# Nanobody variants against a DUF559 domain-containing protein

The target is a DUF559 domain-containing protein from Pseudomonadota.

Target sequence: MRGADLVSTRRARHLRRVGTDAEAVLWRQLRARSLQGFKFVRQEPIGPYVVDFVCREKRLIIEVDGGQHAGDPHDRIRDAWLAERQYRVLRFWNNDVLGNTAGVLERIVATLRDDGRRTT

Starting nanobody, numbered sequentially along the chain: QVQLVESGGGLVQAGGSLRLSCAASGSTSGILLMGWYRQAPGKQRELVAAIANGGGTLYGDFVKGRFTISRGNAKNTVYLQMNSLSVEDTAVYYCAALYQDDAGLVFMYWGQGTQVTVSS

Folding the sequences together gives this model.
């Protein structure tokens, strides 16, 4: 038990560091209007939630996720709450941000340039 | 490209029951969650019940065990069984689907809404 607890603690610290690294990598590309002049703010409160990054002008939220929680309804309700208020949410995995930063940025730019409002 | 069609609303006496249905059609593979929201005149829209693809469910606090969300065999239909209805449950009930496209963008599709009226 004690050995497994120590390994779990080191893994948890590693996963937090990877998430922080991915956020930092993305922020360096978004800050100071560096991504084609669009203004992003990090760690911004929107309603009851704090989002990783947001471009308020385009109502685009960027989230960088470190875990596999696809079936958790609470995460989906958060996304639904934001979407109900006309925010678009783009989600990327930490490994995608770190391993394919250019691809992530291309998707962000494409979304910023496309009309974010879906016509139904 | 998802269409949502609600049915089952109407007039019911307090203490009574109704069963709402919502069928999704179109490009349904991107649906992450389906659910029901309601809006009474002069109030903000609020979550009633939701069910994620993994089967996890979530209910608004006001539900207090009176309502049950479930999914049909084909996963494109959700039901809301509403029991022990009171006049405070009078509202337009909207089916909603949280959708994620190939680019990772998350947004909501909404039904037209169905009126539920509870008389004393």

All structures and binding effects here are predictions from computer-modelled interfaces, not measurements.

## A103G and V106I

In the binder's CDR3, A103 makes a backbone hydrogen bond to target R107, while V106 touches target D79 and pairs backbones with V89. After A103G and V106I, the modelled interface is plausibly more stable, and this variant becomes the baseline. Both hydrogen bonds persist, I106 also reaches against target V89 and R91, and binder D101 gains a salt bridge to target R107. Fuller packing or a more flexible loop could be responsible.

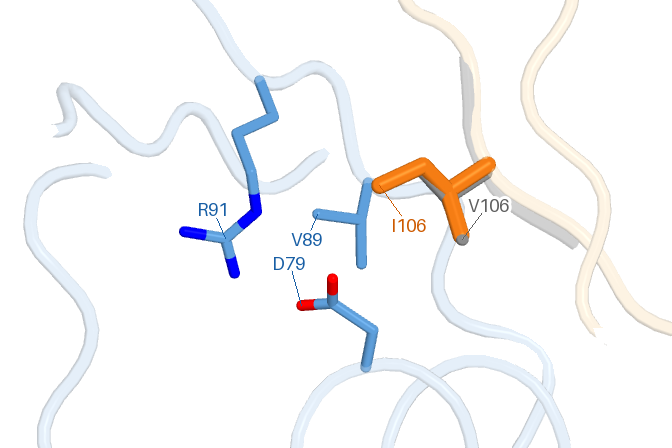
V106I beside target D79, V89 and R91, with the old side chain gray, the new one orange and target residues blue. Each close-up shows one of several predicted models, with close polar atoms joined by dashes; the description keeps to bonds found in a majority of the models.

## G54D

G54, in the binder's CDR2, only grazes target G71. It would seem that G54D leaves predicted affinity higher, and the substitution is kept. The aspartate finds no steady partner, but the binder shifts: Y37, L105 and F107 gain contacts with target E84, T111 and R88, while L47, A52 and L58 lose theirs with target I77, P73 and H74. The benefit may come from this repositioning.

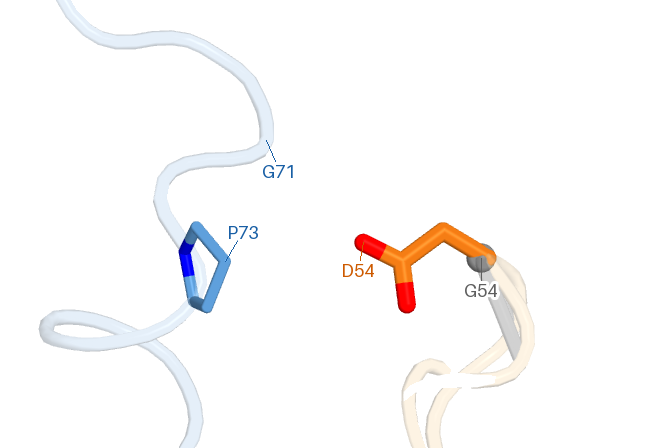
G54D near target G71 and P73, with the old binder laid onto the new pose.

## G103A and L105Y

Binder G103 hydrogen-bonds through its backbone to target R107, and L105 lies against target R88, L90 and T111. The G103A/L105Y variant is predicted to bind far worse. It cannot be placed reliably on the target. Alanine at 103 allowed a bound pose in the starting design, so suspicion falls on the bulky tyrosine, although its effect is not isolated.

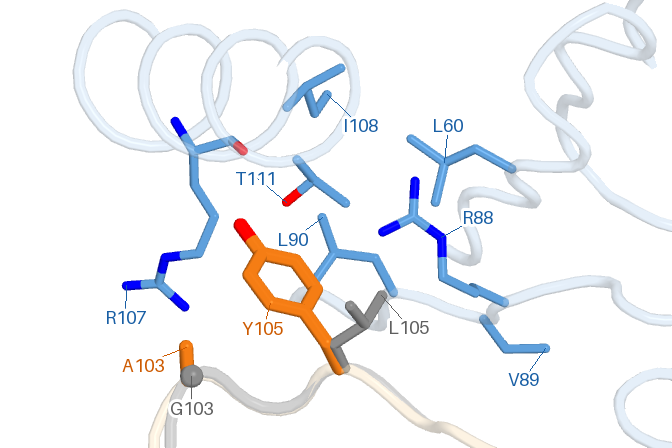
L105Y and G103A laid onto the earlier pose, near target R88, L90, R107 and T111.

## G103Y and L105Q

G103Y and L105Q replace the same binder residues, which face target R107 and the R88/L90/T111 patch. According to the prediction, this variant binds far worse than the baseline. No dependable pose emerges. Tyrosine may crowd the loop, and glutamine may be too polar for the surface that leucine covers.

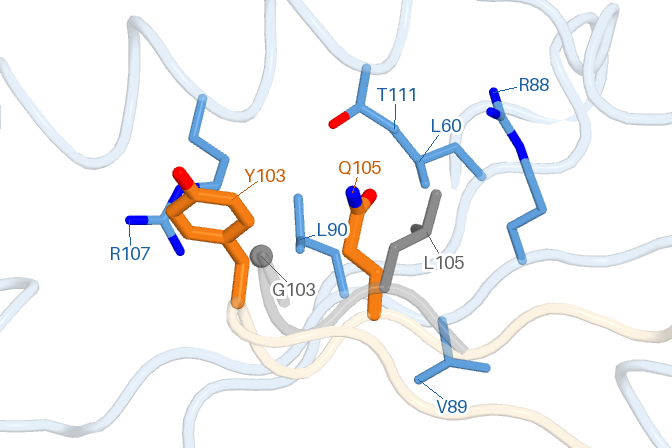
L105Q and G103Y superimposed on the earlier pose, with target R88, L90, R107 and T111.

## G56T

G56, in the binder's CDR2, has no lasting contact with the target. The computed interface after G56T is plausibly more stable, and the substitution joins the baseline. T56 rests on target P73, and the contact between binder I106 and target V89 firms up. Threonine probably helps by offering a small packing surface to the proline ring.

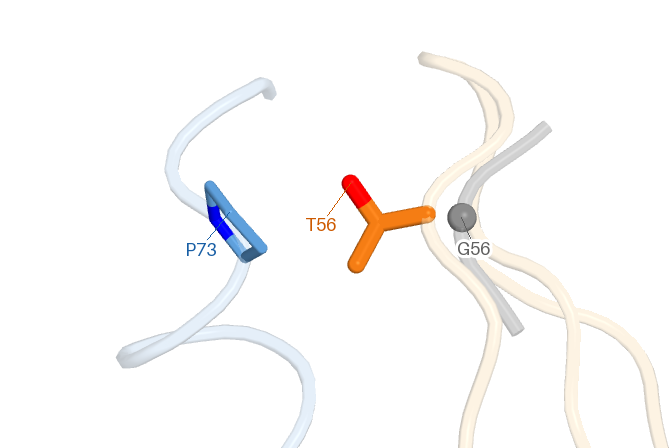
G56T next to target P73.

## L58D and L98H

Binder L58 touches target I77, and L98 sits against R76, D79 and A80 on the same target helix. L58D with L98H appears to leave predicted affinity much lower. The model finds no convincing arrangement for the complex. Both substitutions put polar groups in place of leucines that cover the helix, and either could be the cause.

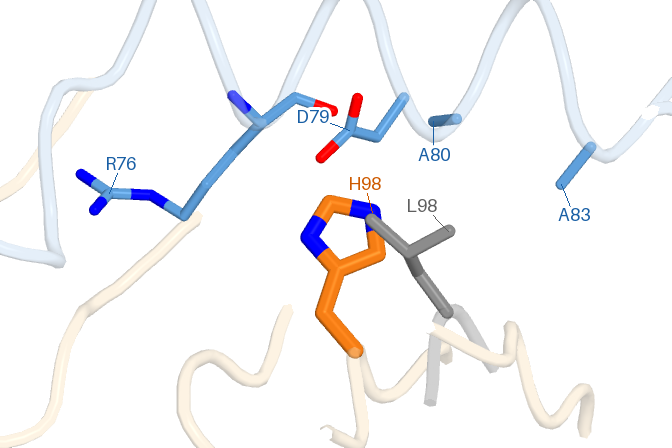
L98H beside target R76, D79, A80 and A83.

## L32W and L98W

Binder L32, in CDR1, shares target R76 with L98, which also meets target D79 and A80. The L32W/L98W variant is expected to bind far worse. Its position on the target is uncertain. Two indole rings may be more than the space against the helix can hold.

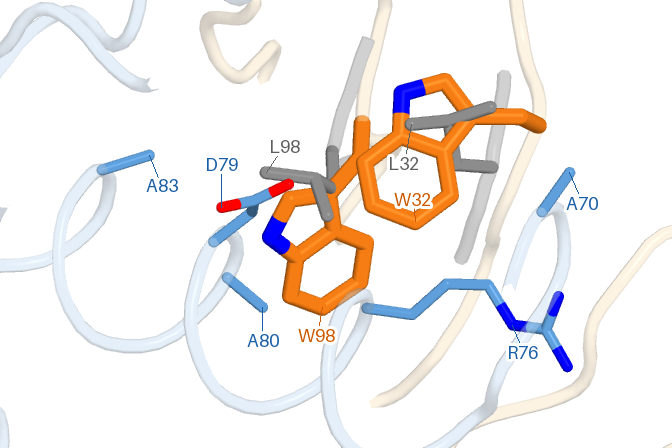
L98W and L32W around target R76, D79 and A80.

## L32V and M108Y

Binder L32 contacts target R76, while M108 lies along target A80, A83 and E84. The prediction has the L32V/M108Y variant binding far worse than the baseline. Both new residues keep those partners, and hydrogen bonds appear from binder Q100 to target R76 and between the backbones of binder G104 and target R91. The contacts do not explain the loss.

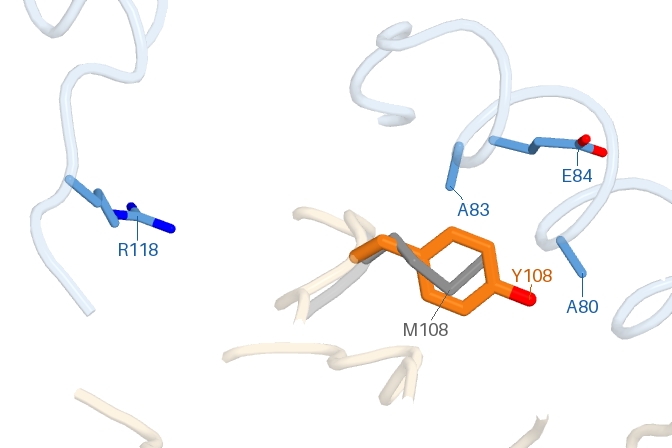
M108Y alongside target A80, A83 and E84.

## D54Q and Y109E

Binder D54 only brushes target G71 and P73, and Y109 has no regular partner. After D54Q and Y109E, the modelled interface is plausibly less stable. Q54 touches target G71 and hydrogen-bonds to its backbone, while E109 stays unengaged. However, binder D101 loses its salt bridge to target R107, and I106 its packing against target V89. These CDR3 losses may outweigh the new bond.

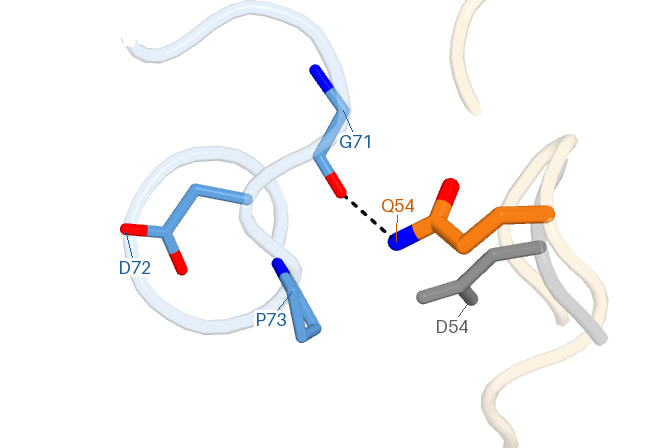
D54Q near target G71, D72 and P73.

## I106F

Binder I106 touches target D79 and V89 and pairs with the V89 backbone. It would seem that I106F leaves computed affinity much lower. Phenylalanine retains these interactions and reaches target R91, whose backbone also bonds to binder G104. The added contacts do not account for the result, though a rigid ring may fit poorly between the target's helix and strand.

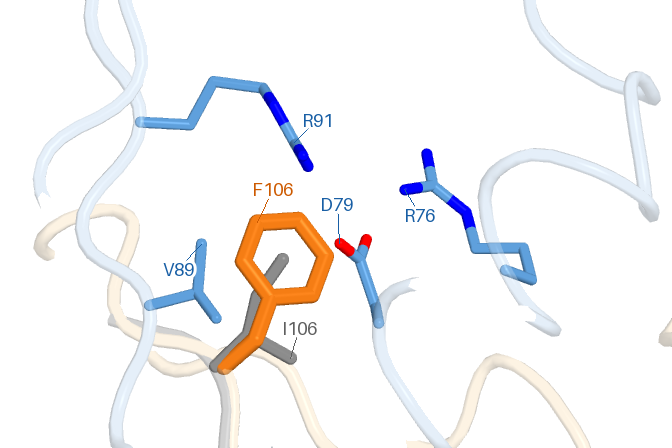
I106F among target D79, V89 and R91.

## I106L and Y109F

I106L alters the binder residue facing target D79 and V89, and Y109F alters one without a steady contact. This variant is predicted to bind far worse. L106 keeps the same partners, F109 skims target T119, and binder G104 gains a backbone bond to target R91, but M108 loses touch with target E84. Isoleucine's branching close to the backbone may suit strand pairing better, although Y109F could also contribute.

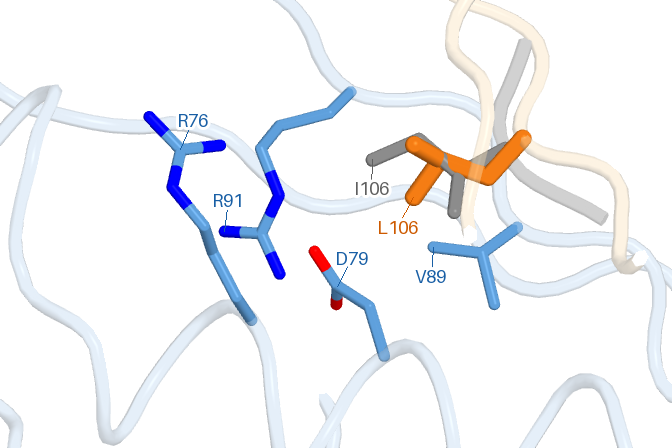
I106L among target D79, V89 and R91.

## L105N

Binder L105 covers target R88, L90 and T111. According to the prediction, the L105N variant binds far worse than the baseline. This substitution alone leaves the binder without a reliable pose. Asparagine is near leucine in size but polar, which suggests that this patch needs a nonpolar partner.

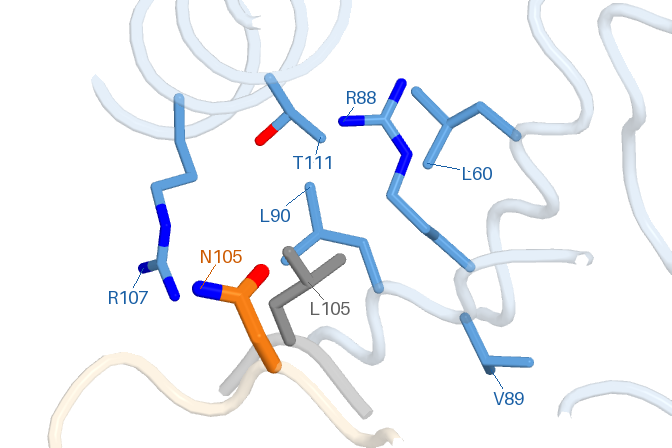
L105N facing target R88, L90 and T111.

## L105V

L105V shortens the same binder side chain over target R88, L90 and T111. The modelled interface is plausibly as stable as before, and the baseline is unchanged. Valine holds target R88 and T111 but not L90, and the salt bridge from binder D101 to target R107 disappears. A smaller hydrophobic group apparently covers enough of the patch.

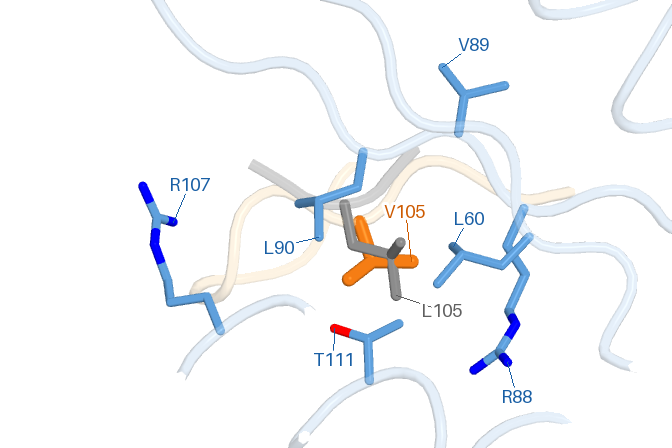
L105V facing target R88, L90 and T111.

## L33D

L33, in the binder's CDR1, leans on target R76. L33D seems to leave predicted affinity about where it was, and it is not carried forward. D33 forms a salt bridge with that arginine, while binder L58 loses contact with target I77. The charge pairing may just offset the lost packing and the cost of stripping water from aspartate.

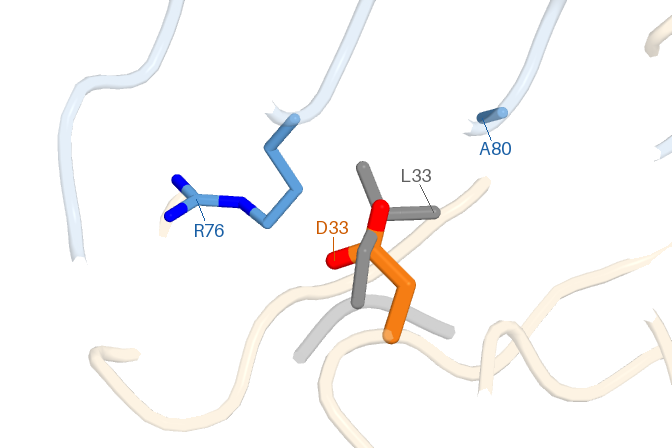
L33D beside target R76 and A80.

## G104E and L105I

Binder G104 lightly touches target V89, L90, R91 and R107, and L105 covers target R88, L90 and T111. The G104E/L105I variant is expected to bind far worse. E104 gains no firm contact, and I105 keeps only target R88 and T111. Binder D101 loses its salt bridge, and I106 its packing against target V89. Because the similar valine is tolerated at 105, glutamate is the likelier culprit, perhaps because the loop needs glycine's flexibility.

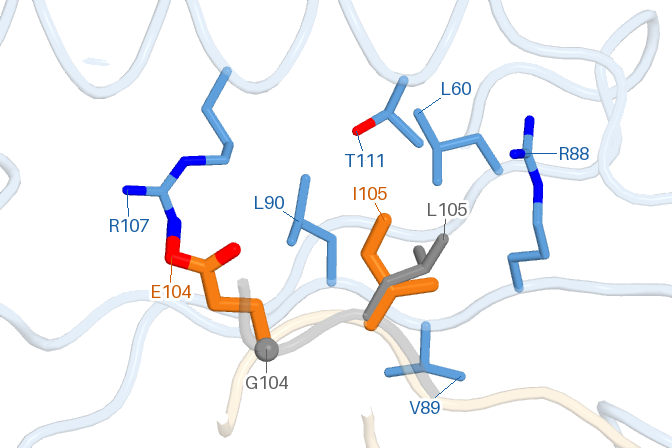
L105I and G104E near target R88, V89, L90, R107 and T111.

## D101Y and I106W

Binder D101 forms a salt bridge with target R107, and I106 sits against target D79 and V89. The prediction places the D101Y/I106W variant far below the baseline. No trustworthy pose is found. Tyrosine removes the charge, and tryptophan may be too large for a position where phenylalanine already fares badly.

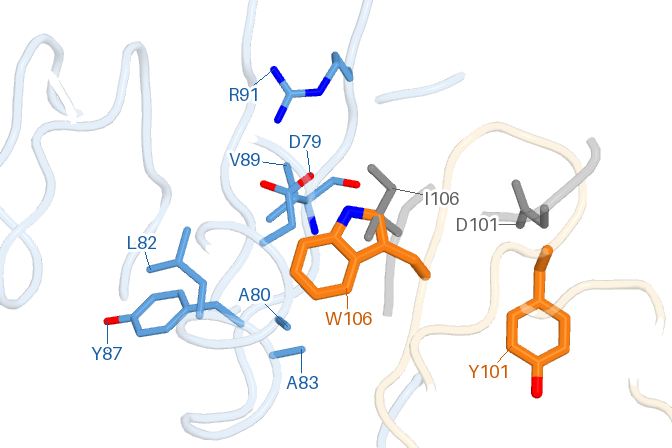
I106W and D101Y, with target D79, V89 and R91.

## D101Q and M108W

D101Q removes the binder charge paired with target R107, and M108W enlarges the side chain lying along target A80, A83 and E84. The computed interface is plausibly much less stable. The binder has no well-defined placement. Since L105V loses the same salt bridge without evident cost, crowding by tryptophan is the more attractive explanation, though it is not tested alone.

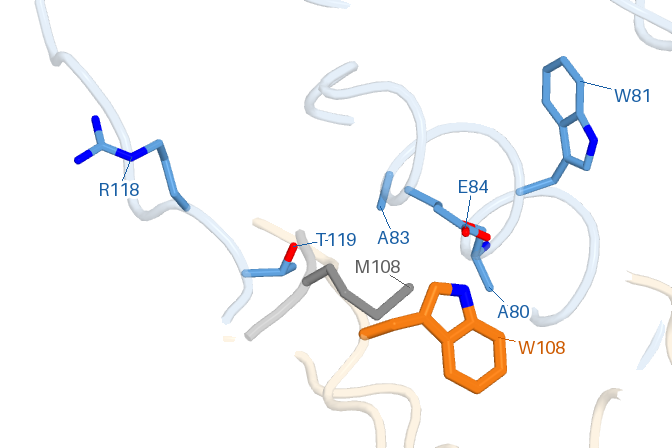
M108W alongside target A80, A83 and E84.

## L58D and L105V

Binder L58 touches target I77, and L105 meets target R88, L90 and T111. It would seem that L58D with L105V leaves predicted affinity higher, and both enter the baseline. D58 stays against target I77, V105 keeps target R88 and T111, and binder D101 loses its salt bridge. L105V alone is neutral, so the gain probably comes from L58D or the combination, although the contacts do not show why. Tolerance of D58 also points to L98H as the problem in the earlier L58D/L98H pair.

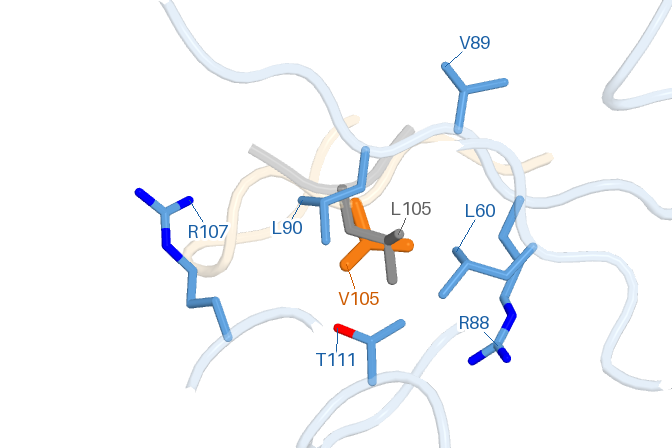
L105V beside target R88, L90 and T111.

## L32R

Binder L32 rests against target R76. The L32R variant is predicted to bind worse, so leucine stays. R32 has no steady partner, and binder L33 and D58 lose their respective contacts with target A80 and I77. Repulsion between the two arginines may loosen this side of the interface.

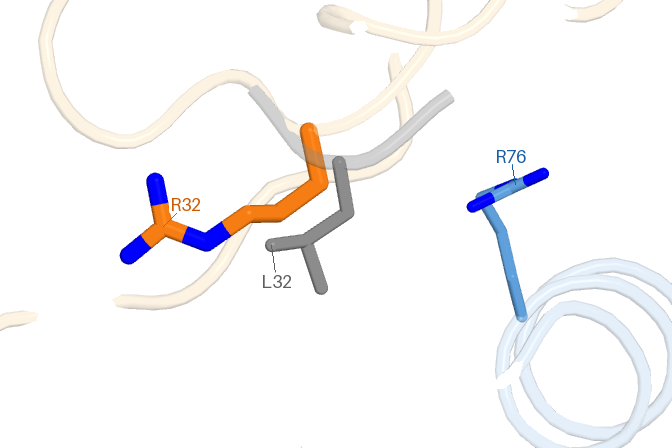
L32R next to target R76.

## The final design and what the target favors

The best design is the L58D/L105V variant, which also carries G54D, G56T, A103G and V106I. It is predicted to bind far better than the starting nanobody, and its interface is modelled with confidence.

Final sequence: QVQLVESGGGLVQAGGSLRLSCAASGSTSGILLMGWYRQAPGKQRELVAAIANDGTTDYGDFVKGRFTISRGNAKNTVYLQMNSLSVEDTAVYYCAALYQDDGGVIFMYWGQGTQVTVSS

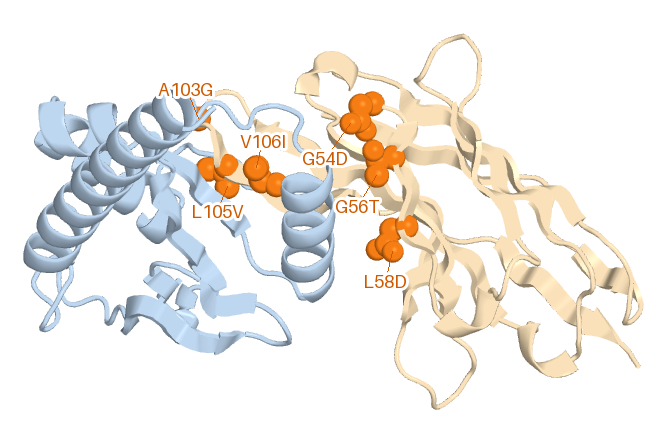
The final complex, with the target pale blue, the binder pale orange and side chains that differ from the start as orange spheres.

Along the target strand from R88 to R91, the predictions favor a CDR3 that pairs backbones with V89 and presents compact aliphatic side chains. Binder position 105 takes valine or leucine, and 106 does best with isoleucine. Glycines at 103 and 104 accompany the best results, though neither is tested alone. The salt bridge from binder D101 appears dispensable.

Along the target helix from P73 to E84, the predictions favor keeping binder L32, L98 and M108, with framework Y37, R45 and W110 gathered around target E84. Binder position 33 can meet target R76 with leucine or aspartate. In CDR2, small polar residues do well: aspartate at 54 and threonine at 56 near target P73, and aspartate at 58 beside target I77.

The predictions disfavor asparagine at binder position 105, phenylalanine at 106 and arginine at 32. Paired substitutions that put aromatic rings at 32, 98, 103, 105 or 108 also fare poorly, with less certain blame. Overall, modelled binding seems to depend more on side chains of fitting size and polarity than on added contacts or hydrogen bonds.